The target is a putative pre-16S rRNA nuclease from Candidatus Berkelbacteria.

Target sequence: MRYLGLDVGQKSIGVAVGEQLAREVATIAAAGSENFYQAKGQQRAISEIERIFREEQADGIVIGLPVGEDGQMTSEAREIKKFTAALEEKLDLKIHFTNETLTTFMAEDMLRSQNIKESGIKSRVHQLSAKLILQQFLEENV

Starting nanobody, numbered sequentially along the chain: DVQLQASGGGSVQAGGSLRLSCVASQNLFSNQIMGWYRQVPGSQRERVALILARVANYAGSVEGRFTISRDNAKNSIYLQMNNLKPEDSAVYYCRALGKGDYWGQGTQVTVSS

Co-folded model of the target and the binder:
């Protein structure tokens, strides 16, 4: 089973792929005033994800969900769930969630260790976060 | 509360190896960051290695020489330190970051020329 891992955000979406070991694929970046939590931006983001899903011959998707330890929904988690519902309908696919609480912390640490300046970190952190999200899922479920 | 117990330090000549161990009092969470830090007197603790799931990241000064690993069945993380240099001499601390932020007691590593 080959999965995409996604780090879904308002202005960028990180993409990774893997069966046992995750690798980074891409960052889908919002253009101008585009917002991936709004219908127009969402449509474009979903189209880009579908393209990658088919190119990588994936069978499933995992999305990171920033919920609290007690399971209480954050406003960001609600937006991600709405995005996910639209993506599930487009691909006719049930999408998995995993906890992303520390993946951004780890992704930033990895990029700073490579001496990448802050502007370069922002451009790359989301696809590295997606890799970490996917790797957590694969270790728990594959 | 998680309690962490670090061990395996000691004295070794340059070029030698040591393996540090850190045992947790409770099951390690699969989504926790575990890691090793080190401190020389008069300096801040510096990150040596972090691991989340099976993904590891290292300080540039130790990359290629040190390997962090995790054994959830034994509630343990390890640091295999190869080709040790005098500048690796420090007190080494393990850390678990997740629901809380927990630190182990230090273990001294001394590398002589």
């Amino acid at each position: 089973m080959r999965y995409l891992g996604l780090d879904v955000g308002q202005k960028s979406i990180g993409v990774a792929v893997g069966e046992q070991l995750a690798r980074e694929v891409a960052t889908i970046a919002a253009a101008g005033s585009e917002n991936f939590y709004q219908a127009k931006g969402q449509q474009r983001a979903i189209s880009e994800i579908e393209r990658i899903f088919r190119e990588e011959q994936a069978d499933g998707i995992v999305i990171g969900l920033p919920v609290g330890e007690d399971g209480q929904m954050t406003s960001e988690a609600r937006e991600i769930k709405k995005f996910t519902a639209a993506l599930e309908e487009k691909l006719d696919l049930k999408i998995h969630f995993t906890n992303e609480t520390l993946t951004t912390f780890m992704a930033e640490d990895m990029l700073r260790s490579q001496n990448i300046k802050e502007s370069g970190i922002k451009s790359r952190v989301h696809q590295l976060s997606a890799k970490l999200i996917l790797q957590q899922f694969l270790e728990e479920n594959v | 509360d998680v309690q962490l117990q670090a061990s395996g330090g000691g004295s070794v000549q340059a070029g030698g190896s040591l393996r540090l161990s850190c045992v947790a009092s409770q099951n390690l969470f699969s989504n926790q960051i575990m890691g090793w830090y080190r401190q020389v007197p008069g300096s801040q603790r510096e990150r040596v290695a972090l691991i989340l799931a099976r993904v590891a990241n290292y300080a540039g000064s130790v990359e290629g020489r040190f390997t962090i690993s995790r054994d959830n069945a034994k509630n343990s993380i390890y640091l295999q330190m190869n080709n040790l240099k005098p500048e690796d001499s420090a007190v080494y601390y393990c850390r678990a970051l997740g629901k809380g932020d927990y630190w182990g007691q230090g273990t001294q590593v001394t590398v002589s020329s």

All structures and binding effects described here came from computation, not measurement.

Round 1 made Ser30Arg, Arg54Gly, Asn57Arg and Gly98Pro in the starting nanobody, the first reference. On the target, Ser30 had hydrogen-bonded to Glu140, Arg54 had formed a salt bridge with Glu139, and Gly98 had grazed Leu102. Asn57 had hydrogen-bonded to target Asp109 and Ser113 while resting on Met110. Under these substitutions, the predicted interface became much weaker. No reliable binding arrangement emerged, perhaps because several polar anchors were disturbed at once.

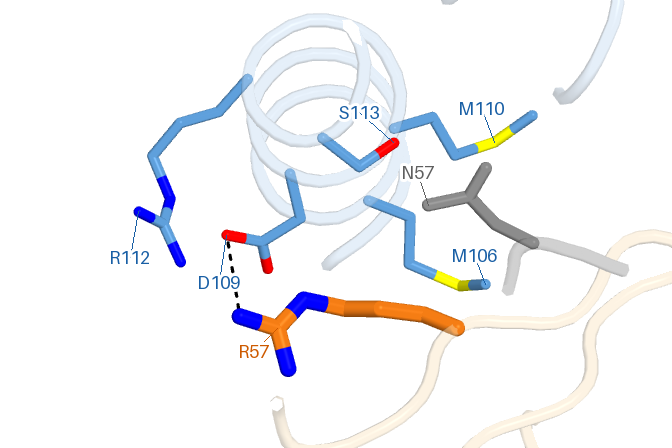
Asn57Arg near target Asp109, Met110 and Ser113, with the old side chain gray, the new one orange and target residues blue. In every panel, a dashed line is a polar contact in that particular model; only those that persist from model to model count as bonds in the text.

Round 2 tried Ile33His, Leu52Ile, Ala53Met and Lys99Thr. Ile33 had lain against target Leu102 and Phe105, Leu52 against Thr103 and Met106, and Ala53 against Glu139, while Lys99 had paired with target Glu69. With these installed, the nanobody was predicted to be a far inferior binder. Its placement was uncertain, but polar histidine may have suited the hydrophobic patch poorly.

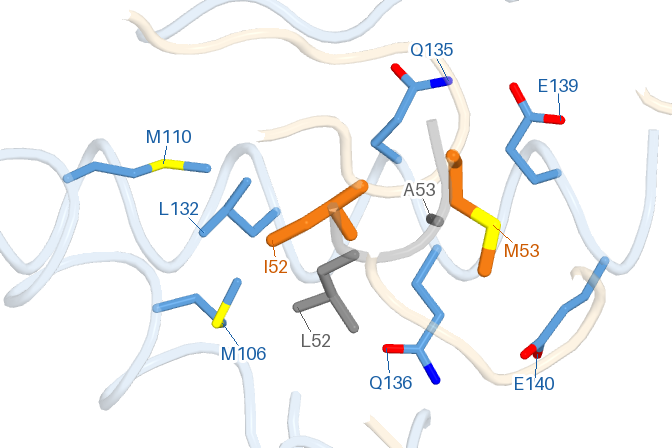
Leu52Ile and Ala53Met near target Met106, Leu132 and Glu139.

Round 3 combined Asn31Thr, Ala53Thr, Ala56Thr and Gly100Arg. Asn31 had touched target Gln136, Ala53 had met Glu139, and Ala56 had brushed Met106; Gly100 had no lasting partner. Set against the reference, the variant was a much weaker binder in the model. It found no dependable position, and the modest original contacts did not explain why.

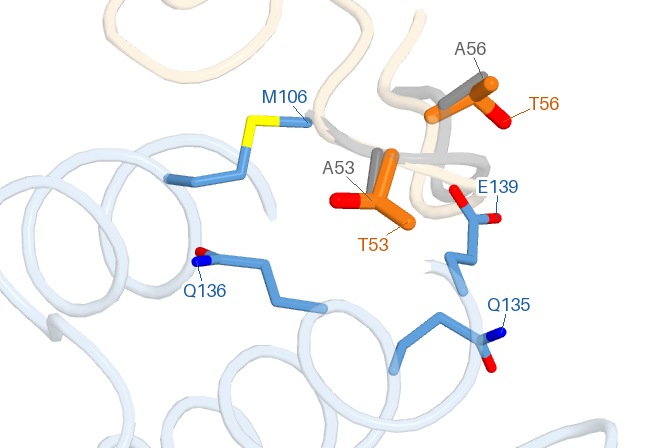
Ala53Thr and Ala56Thr, overlaid on the reference pose, near target Met106, Gln135 and Glu139.

Round 4 introduced Phe29Ser, Ile33Leu, Leu52Met and Val55Tyr. Phe29 had made no sustained contact. Ile33 had covered target Leu102 and Phe105, Leu52 had met Thr103 and Met106, and Val55 had touched Met110, Leu132 and Gln135. The substitutions were predicted to leave the nanobody binding more tightly, and this variant became the reference.

Ser29 remained unengaged and Leu33 kept its predecessor's partners. Met52 additionally reached target Leu102 and Leu132, while Tyr55 lay against Lys131, Leu132 and Gln135. A long, flexible methionine and a broad aromatic ring plausibly covered the helical surface better, outweighing the loss of the hydrogen bond from binder Ser30 to target Glu140. No single substitution could be credited, however.

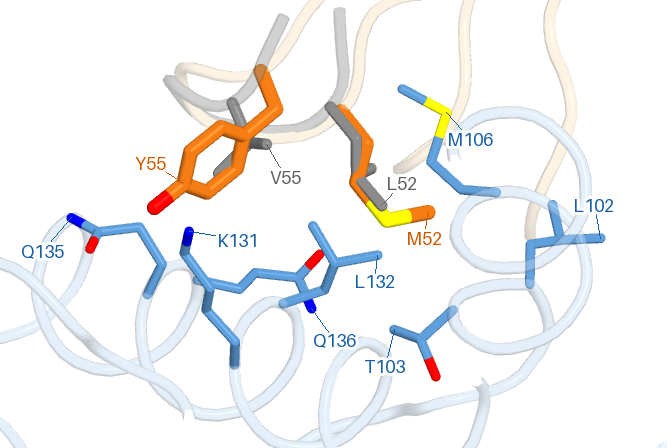
Val55Tyr and Leu52Met among target Leu102, Met106, Lys131, Leu132 and Gln135.

Round 5 made Leu50Arg, Ala53Tyr, Asn57Trp and Leu97Phe. In the new reference, Leu50 rested on target Met106 and Asp109, Ala53 on Gln135, and Leu97 on Leu102, while Asn57 still bonded to Asp109 and Ser113. Under these changes, the computed interface weakened sharply. The variant could not be placed reliably; enlarging all these side chains together may have crowded the contact surface.

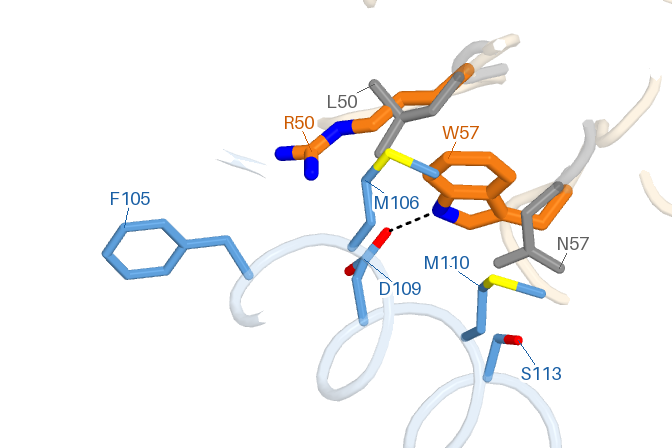
Asn57Trp and Leu50Arg near target Met106, Asp109 and Ser113.

Round 6 tested Met52Leu, Tyr55Ile, Ala56Thr and Asn57Ser. Met52 and Tyr55 had both touched target Leu132, Ala56 had skimmed Met106, and Asn57 had bonded to Asp109 and Ser113. With these in place, the model gave a markedly inferior binder.

Leu52 fell short of target Leu132, Ile55 traded Lys131 for Met110, and Thr56 made only glancing contact. Ser57 kept a hydrogen bond to target Asp109 but none to Ser113. Binder Leu33 gained target Met106, while binder Arg54 lost a backbone hydrogen bond with Glu139. Shorter side chains at 52 and 55 may have contributed to the decline.

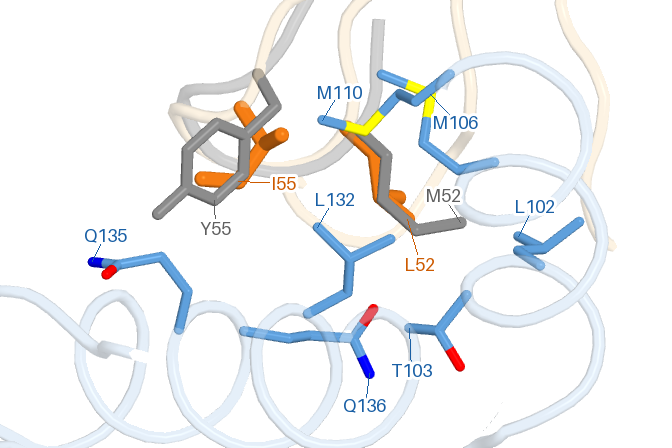
Met52Leu and Tyr55Ile beside target Met106, Met110, Leu132 and Gln135.

Round 7 brought Ala53Gly, Arg54Lys, Gly100Pro and Asp101Glu. Ala53 had touched target Gln135, and Arg54 had lain along Leu21 and Gln135 while pairing with Glu139. Gly100 and Asp101 had no regular partners. Compared with the reference, this was a far weaker predicted binder, with no trustworthy pose. Lysine preserves arginine's charge but lacks its flat, hydrogen-bonding guanidinium group, which may have mattered.

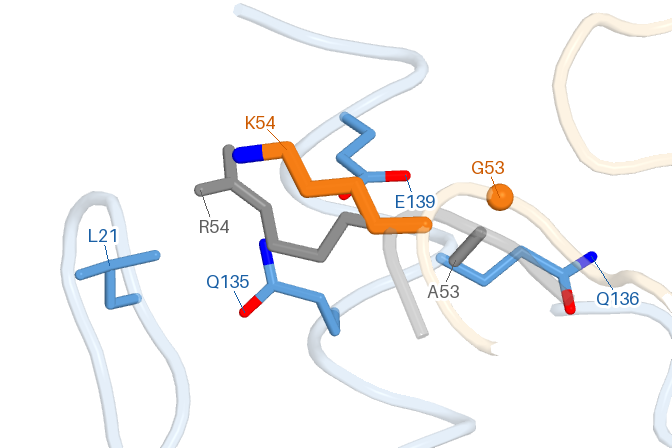
Arg54Lys and Ala53Gly near target Leu21, Gln135 and Glu139.

Round 8 combined Gln32Ser, Ala53Ser, Tyr55Ile and Asn57Arg. Gln32 had contacted target Gln136, Ala53 and Tyr55 had shared Gln135, and Asn57 had bonded to Asp109 and Ser113. The set was expected to leave the nanobody binding much less tightly. No clear arrangement was found. Arginine might seem a natural partner for target Asp109, but as in round 1 it may have been too long for position 57.

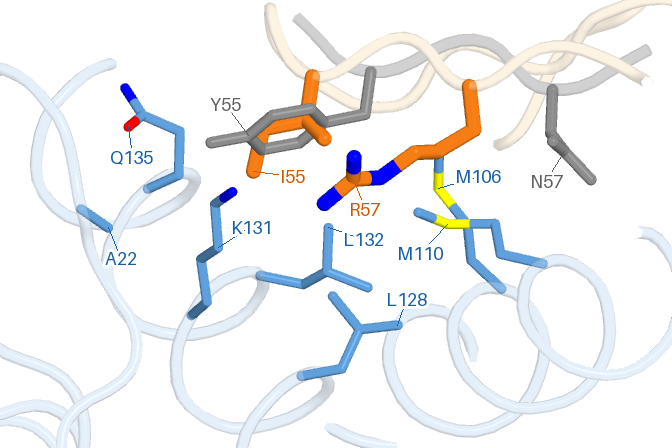
Tyr55Ile and Asn57Arg near target Met110, Lys131, Leu132 and Gln135.

Round 9 tried Gln32Val, Leu50Phe, Ala53Gln and Asp101Lys. Gln32 had met target Gln136, Leu50 had met Met106 and Asp109, and Ala53 had met Gln135; Asp101 had been unengaged. Under these substitutions, the modelled interface became far weaker. The binding geometry was unresolved, though a rigid ring may have fitted poorly into leucine's space.

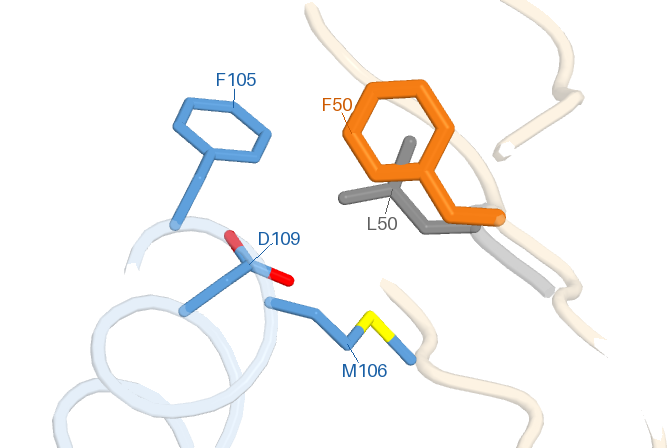
Leu50Phe, overlaid on the reference pose, beside target Phe105, Met106 and Asp109.

Round 10 made Met52Leu, Ala53Asn, Arg54His and Lys99Tyr. Met52 had spanned target Leu102, Thr103, Met106 and Leu132, Ala53 had touched Gln135, and Arg54 had paired with Glu139. Lys99 no longer had a steady partner. With these installed, the predicted binder was greatly inferior and lacked a credible pose. Histidine, shorter and mostly uncharged, was unlikely to replace the salt bridge.

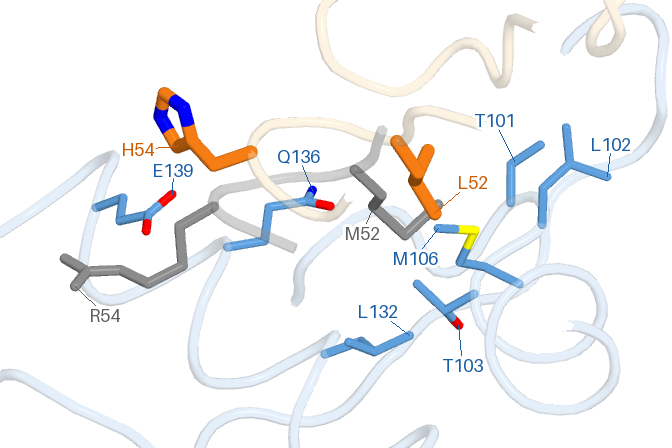
Met52Leu and Arg54His near target Met106, Leu132 and Glu139.

Round 11 tested Met52Leu, Tyr55Val, Asn57Ser and Leu97Phe. Met52 and Leu97 had shared target Leu102, Tyr55 had covered Lys131, Leu132 and Gln135, and Asn57 had bonded to Asp109 and Ser113. Next to the reference, the variant was computed to be a weaker binder.

Leu52 gave up target Leu102 and Leu132 while gaining Gln136, Val55 touched only Met110 and Leu132, and Phe97 moved to Phe105. Ser57 bonded to both of asparagine's partners. Binder Arg47 settled against target Asp109 and binder Tyr58 gained a backbone hydrogen bond with Ser113, although Arg54 lost its own with Glu139. With position 57 still well engaged, reduced packing at 52 and 55 seemed the likelier cost.

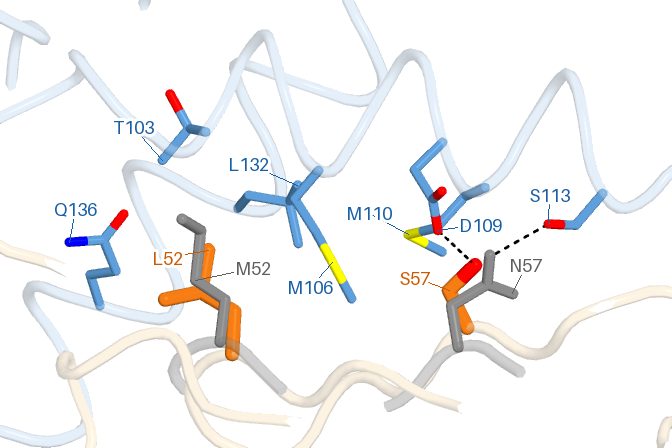
Met52Leu and Asn57Ser among target Thr103, Met106, Asp109 and Ser113.

Round 12 introduced Leu50Lys, Ile51Trp, Met52Thr and Ala53Lys. Leu50 and Met52 had both pressed on target Met106, which Ile51 only grazed, and Ala53 had touched Gln135. These changes probably left the nanobody binding far less tightly, according to the model. No position could be assigned with confidence. Charged and polar groups may have been poor replacements over the hydrophobic methionine.

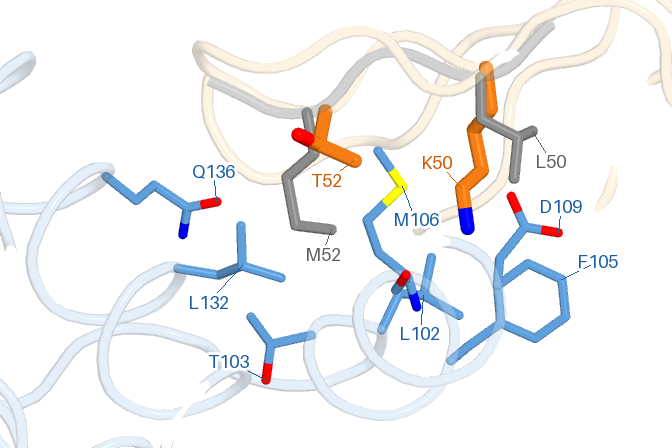
Met52Thr and Leu50Lys, overlaid on the reference pose, near target Leu102, Met106 and Asp109.

Round 13 combined Leu50Val, Tyr58His, Gly98Asp and Gly100Ser. Leu50 had rested on target Met106 and Asp109, Tyr58 had brushed Ser113, and Gly98 had brushed Leu102; Gly100 had no stable contact. Under this set, the predicted interface was much weaker, with no settled pose. Valine may have lacked leucine's reach, or replacing the glycines may have strained the CDR3 loop.

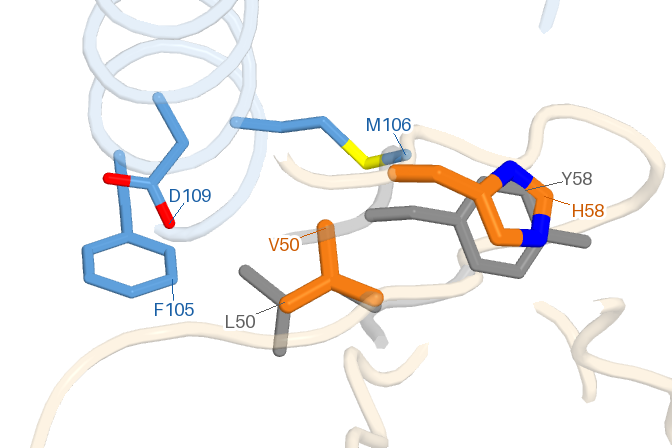
Leu50Val and Tyr58His, with target Phe105, Met106 and Asp109.

Round 14 made Ala53Ser, Arg54Gly, Asn57Tyr and Tyr58Asp. On the target, Ala53 had touched Gln135, Arg54 had paired with Glu139, Asn57 had bonded to Asp109 and Ser113, and Tyr58 had skimmed Ser113. With these in place, a far inferior binder was predicted. Its orientation was undetermined, but glycine could form no salt bridge, and tyrosine may have crowded position 57.

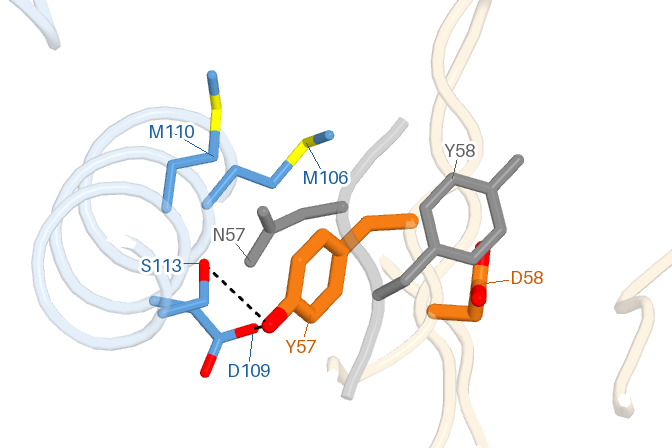
Asn57Tyr and Tyr58Asp near target Asp109, Met110 and Ser113.

Round 15 tried Met52Leu, Arg54Leu, Asn57Thr and Lys99Arg. Met52 had reached target Leu132, Arg54 had engaged Glu139, and Asn57 had bonded to Asp109 and Ser113, while Lys99 had been free. Against the reference, the variant was a much weaker binder by prediction. No convincing complex formed; removing the charge at 54 was again a plausible contributor.

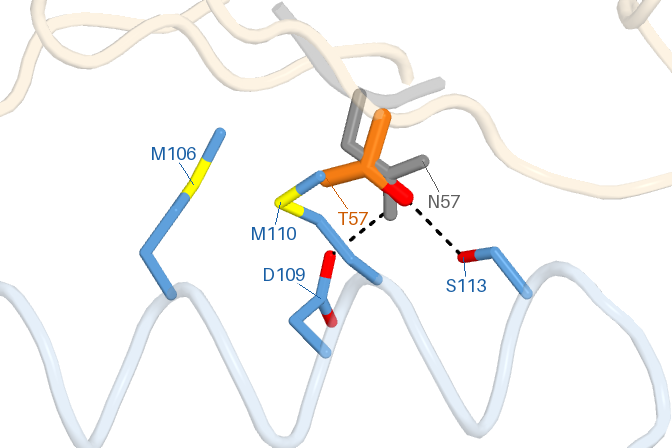
Asn57Thr beside target Asp109, Met110 and Ser113.

Round 16 tested Leu33Phe, Leu50Ile, Ala53Ile and Tyr55Glu. Leu33 had covered target Leu102 and Phe105, Leu50 had met Met106 and Asp109, Ala53 had met Gln135, and Tyr55 had lain across Lys131, Leu132 and Gln135. These were expected to leave the nanobody binding far less tightly, and its pose was unclear. Glutamate could in principle pair with target Lys131, but would have sacrificed the ring's packing on Leu132.

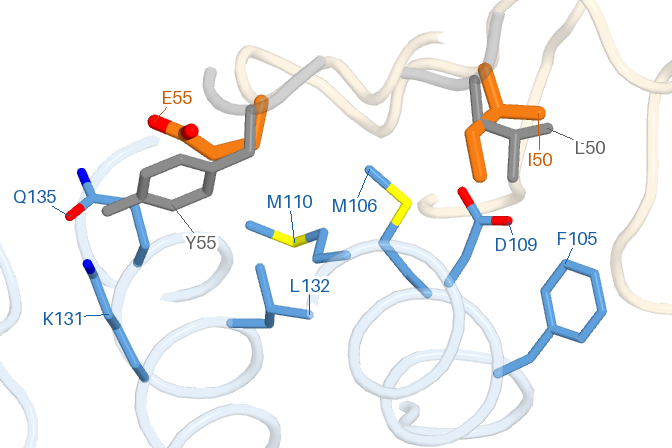
Tyr55Glu and Leu50Ile, overlaid on the reference pose, near target Met106, Lys131 and Leu132.

Round 17 brought Gln32Pro, Ile51Tyr, Asn57Ser and Tyr58Phe. Gln32 had touched target Gln136, Ile51 had grazed Met106, Asn57 had bonded to Asp109 and Ser113, and Tyr58 had brushed Ser113. Under these substitutions, the predicted interface became stronger, and the variant became the reference.

Pro32 and Tyr51 kept their predecessors' contacts. Ser57 hydrogen-bonded to target Asp109 and nestled against it and Met110, while Phe58 made a backbone hydrogen bond with Ser113. Binder Arg47 gained packing on target Asp109 and binder Tyr55 on Met110, though Arg54 lost its backbone bond with Glu139. The small serine may have allowed a closer fit, but it had also appeared in rounds 6 and 11, so any benefit seemed to depend on its neighbors, perhaps Met52 and Tyr55.

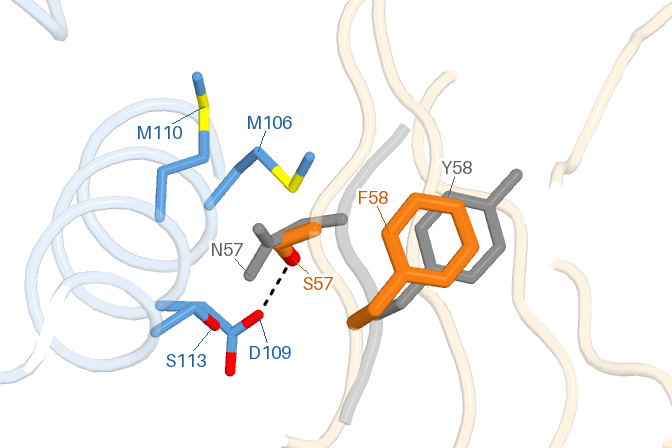
Asn57Ser and Tyr58Phe beside target Asp109, Met110 and Ser113.

Round 18 combined Pro32Asp, Met52Leu, Ala53Ser and Tyr55Val. Pro32 had rested on target Gln136, Met52 on Leu102, Thr103 and Met106, Ala53 on Gln135 and Gln136, and Tyr55 on Met110, Lys131, Leu132 and Gln135. With these installed, the modelled binder was far inferior.

Leu52 kept methionine's partners, but Asp32 and Ser53 made only faint contacts, and Val55 lost target Lys131 and Gln135. Binder Ser57 also stopped packing on target Asp109. New contacts from binder Asn31 to target Gln136 and Glu140, and from Arg54 to Glu139, apparently did not offset the thinner packing.

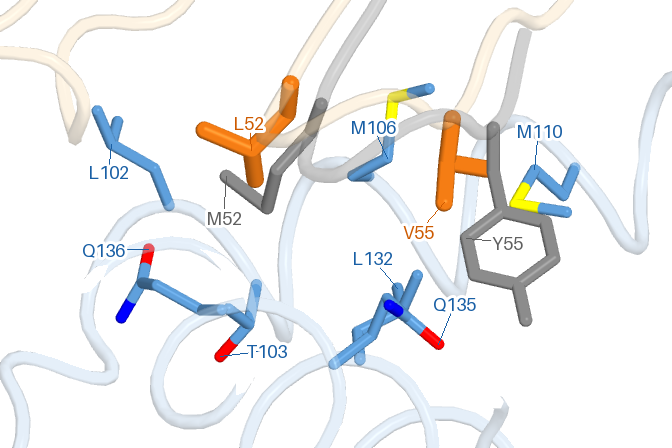
Tyr55Val and Met52Leu among target Met106, Met110, Leu132 and Gln135.

The best design was that of round 17, carrying Phe29Ser, Gln32Pro, Ile33Leu, Ile51Tyr, Leu52Met, Val55Tyr, Asn57Ser and Tyr58Phe. It was predicted to bind far better than the starting nanobody, with moderate confidence in the modelled interface.

Final sequence: DVQLQASGGGSVQAGGSLRLSCVASQNLSSNPLMGWYRQVPGSQRERVALYMARYASFAGSVEGRFTISRDNAKNSIYLQMNNLKPEDSAVYYCRALGKGDYWGQGTQVTVSS

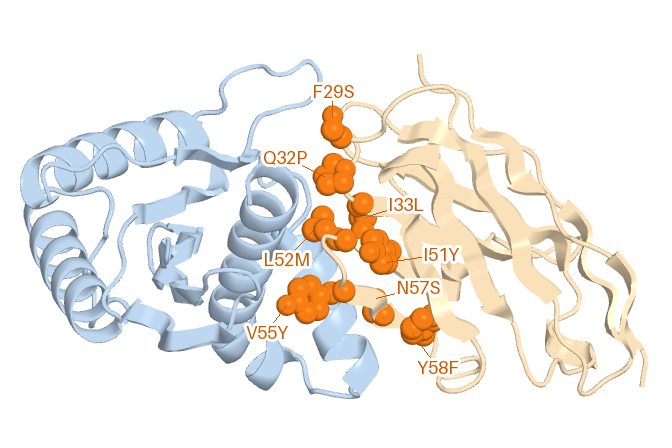
The final complex, with the target pale blue, the binder pale orange and the side chains that differ from the start as orange spheres.

For this target, the predictions favored an interface carried mainly by CDR2. Flexible hydrophobic side chains, binder Leu33, Leu50, Met52 and Leu97, covered the patch around target Leu102, Phe105 and Met106. A broad ring at binder position 55 spanned target Met110, Lys131, Leu132 and Gln135, with compact Pro32 and Ala53 against Gln136. Arginines secured the acidic edges, framework Arg47 pairing with target Asp109 and Arg54 with Glu139. Position 57 suited a small hydrogen-bonding residue facing target Asp109, beside a backbone bond from Phe58 to Ser113.

The predictions disfavored bulk at binder position 57, shorter side chains at 52 and 55, and every variant that replaced Leu50, Ala53 or Arg54. Because substitutions always came in groups, these preferences were inferred from combinations and were not established for any position alone.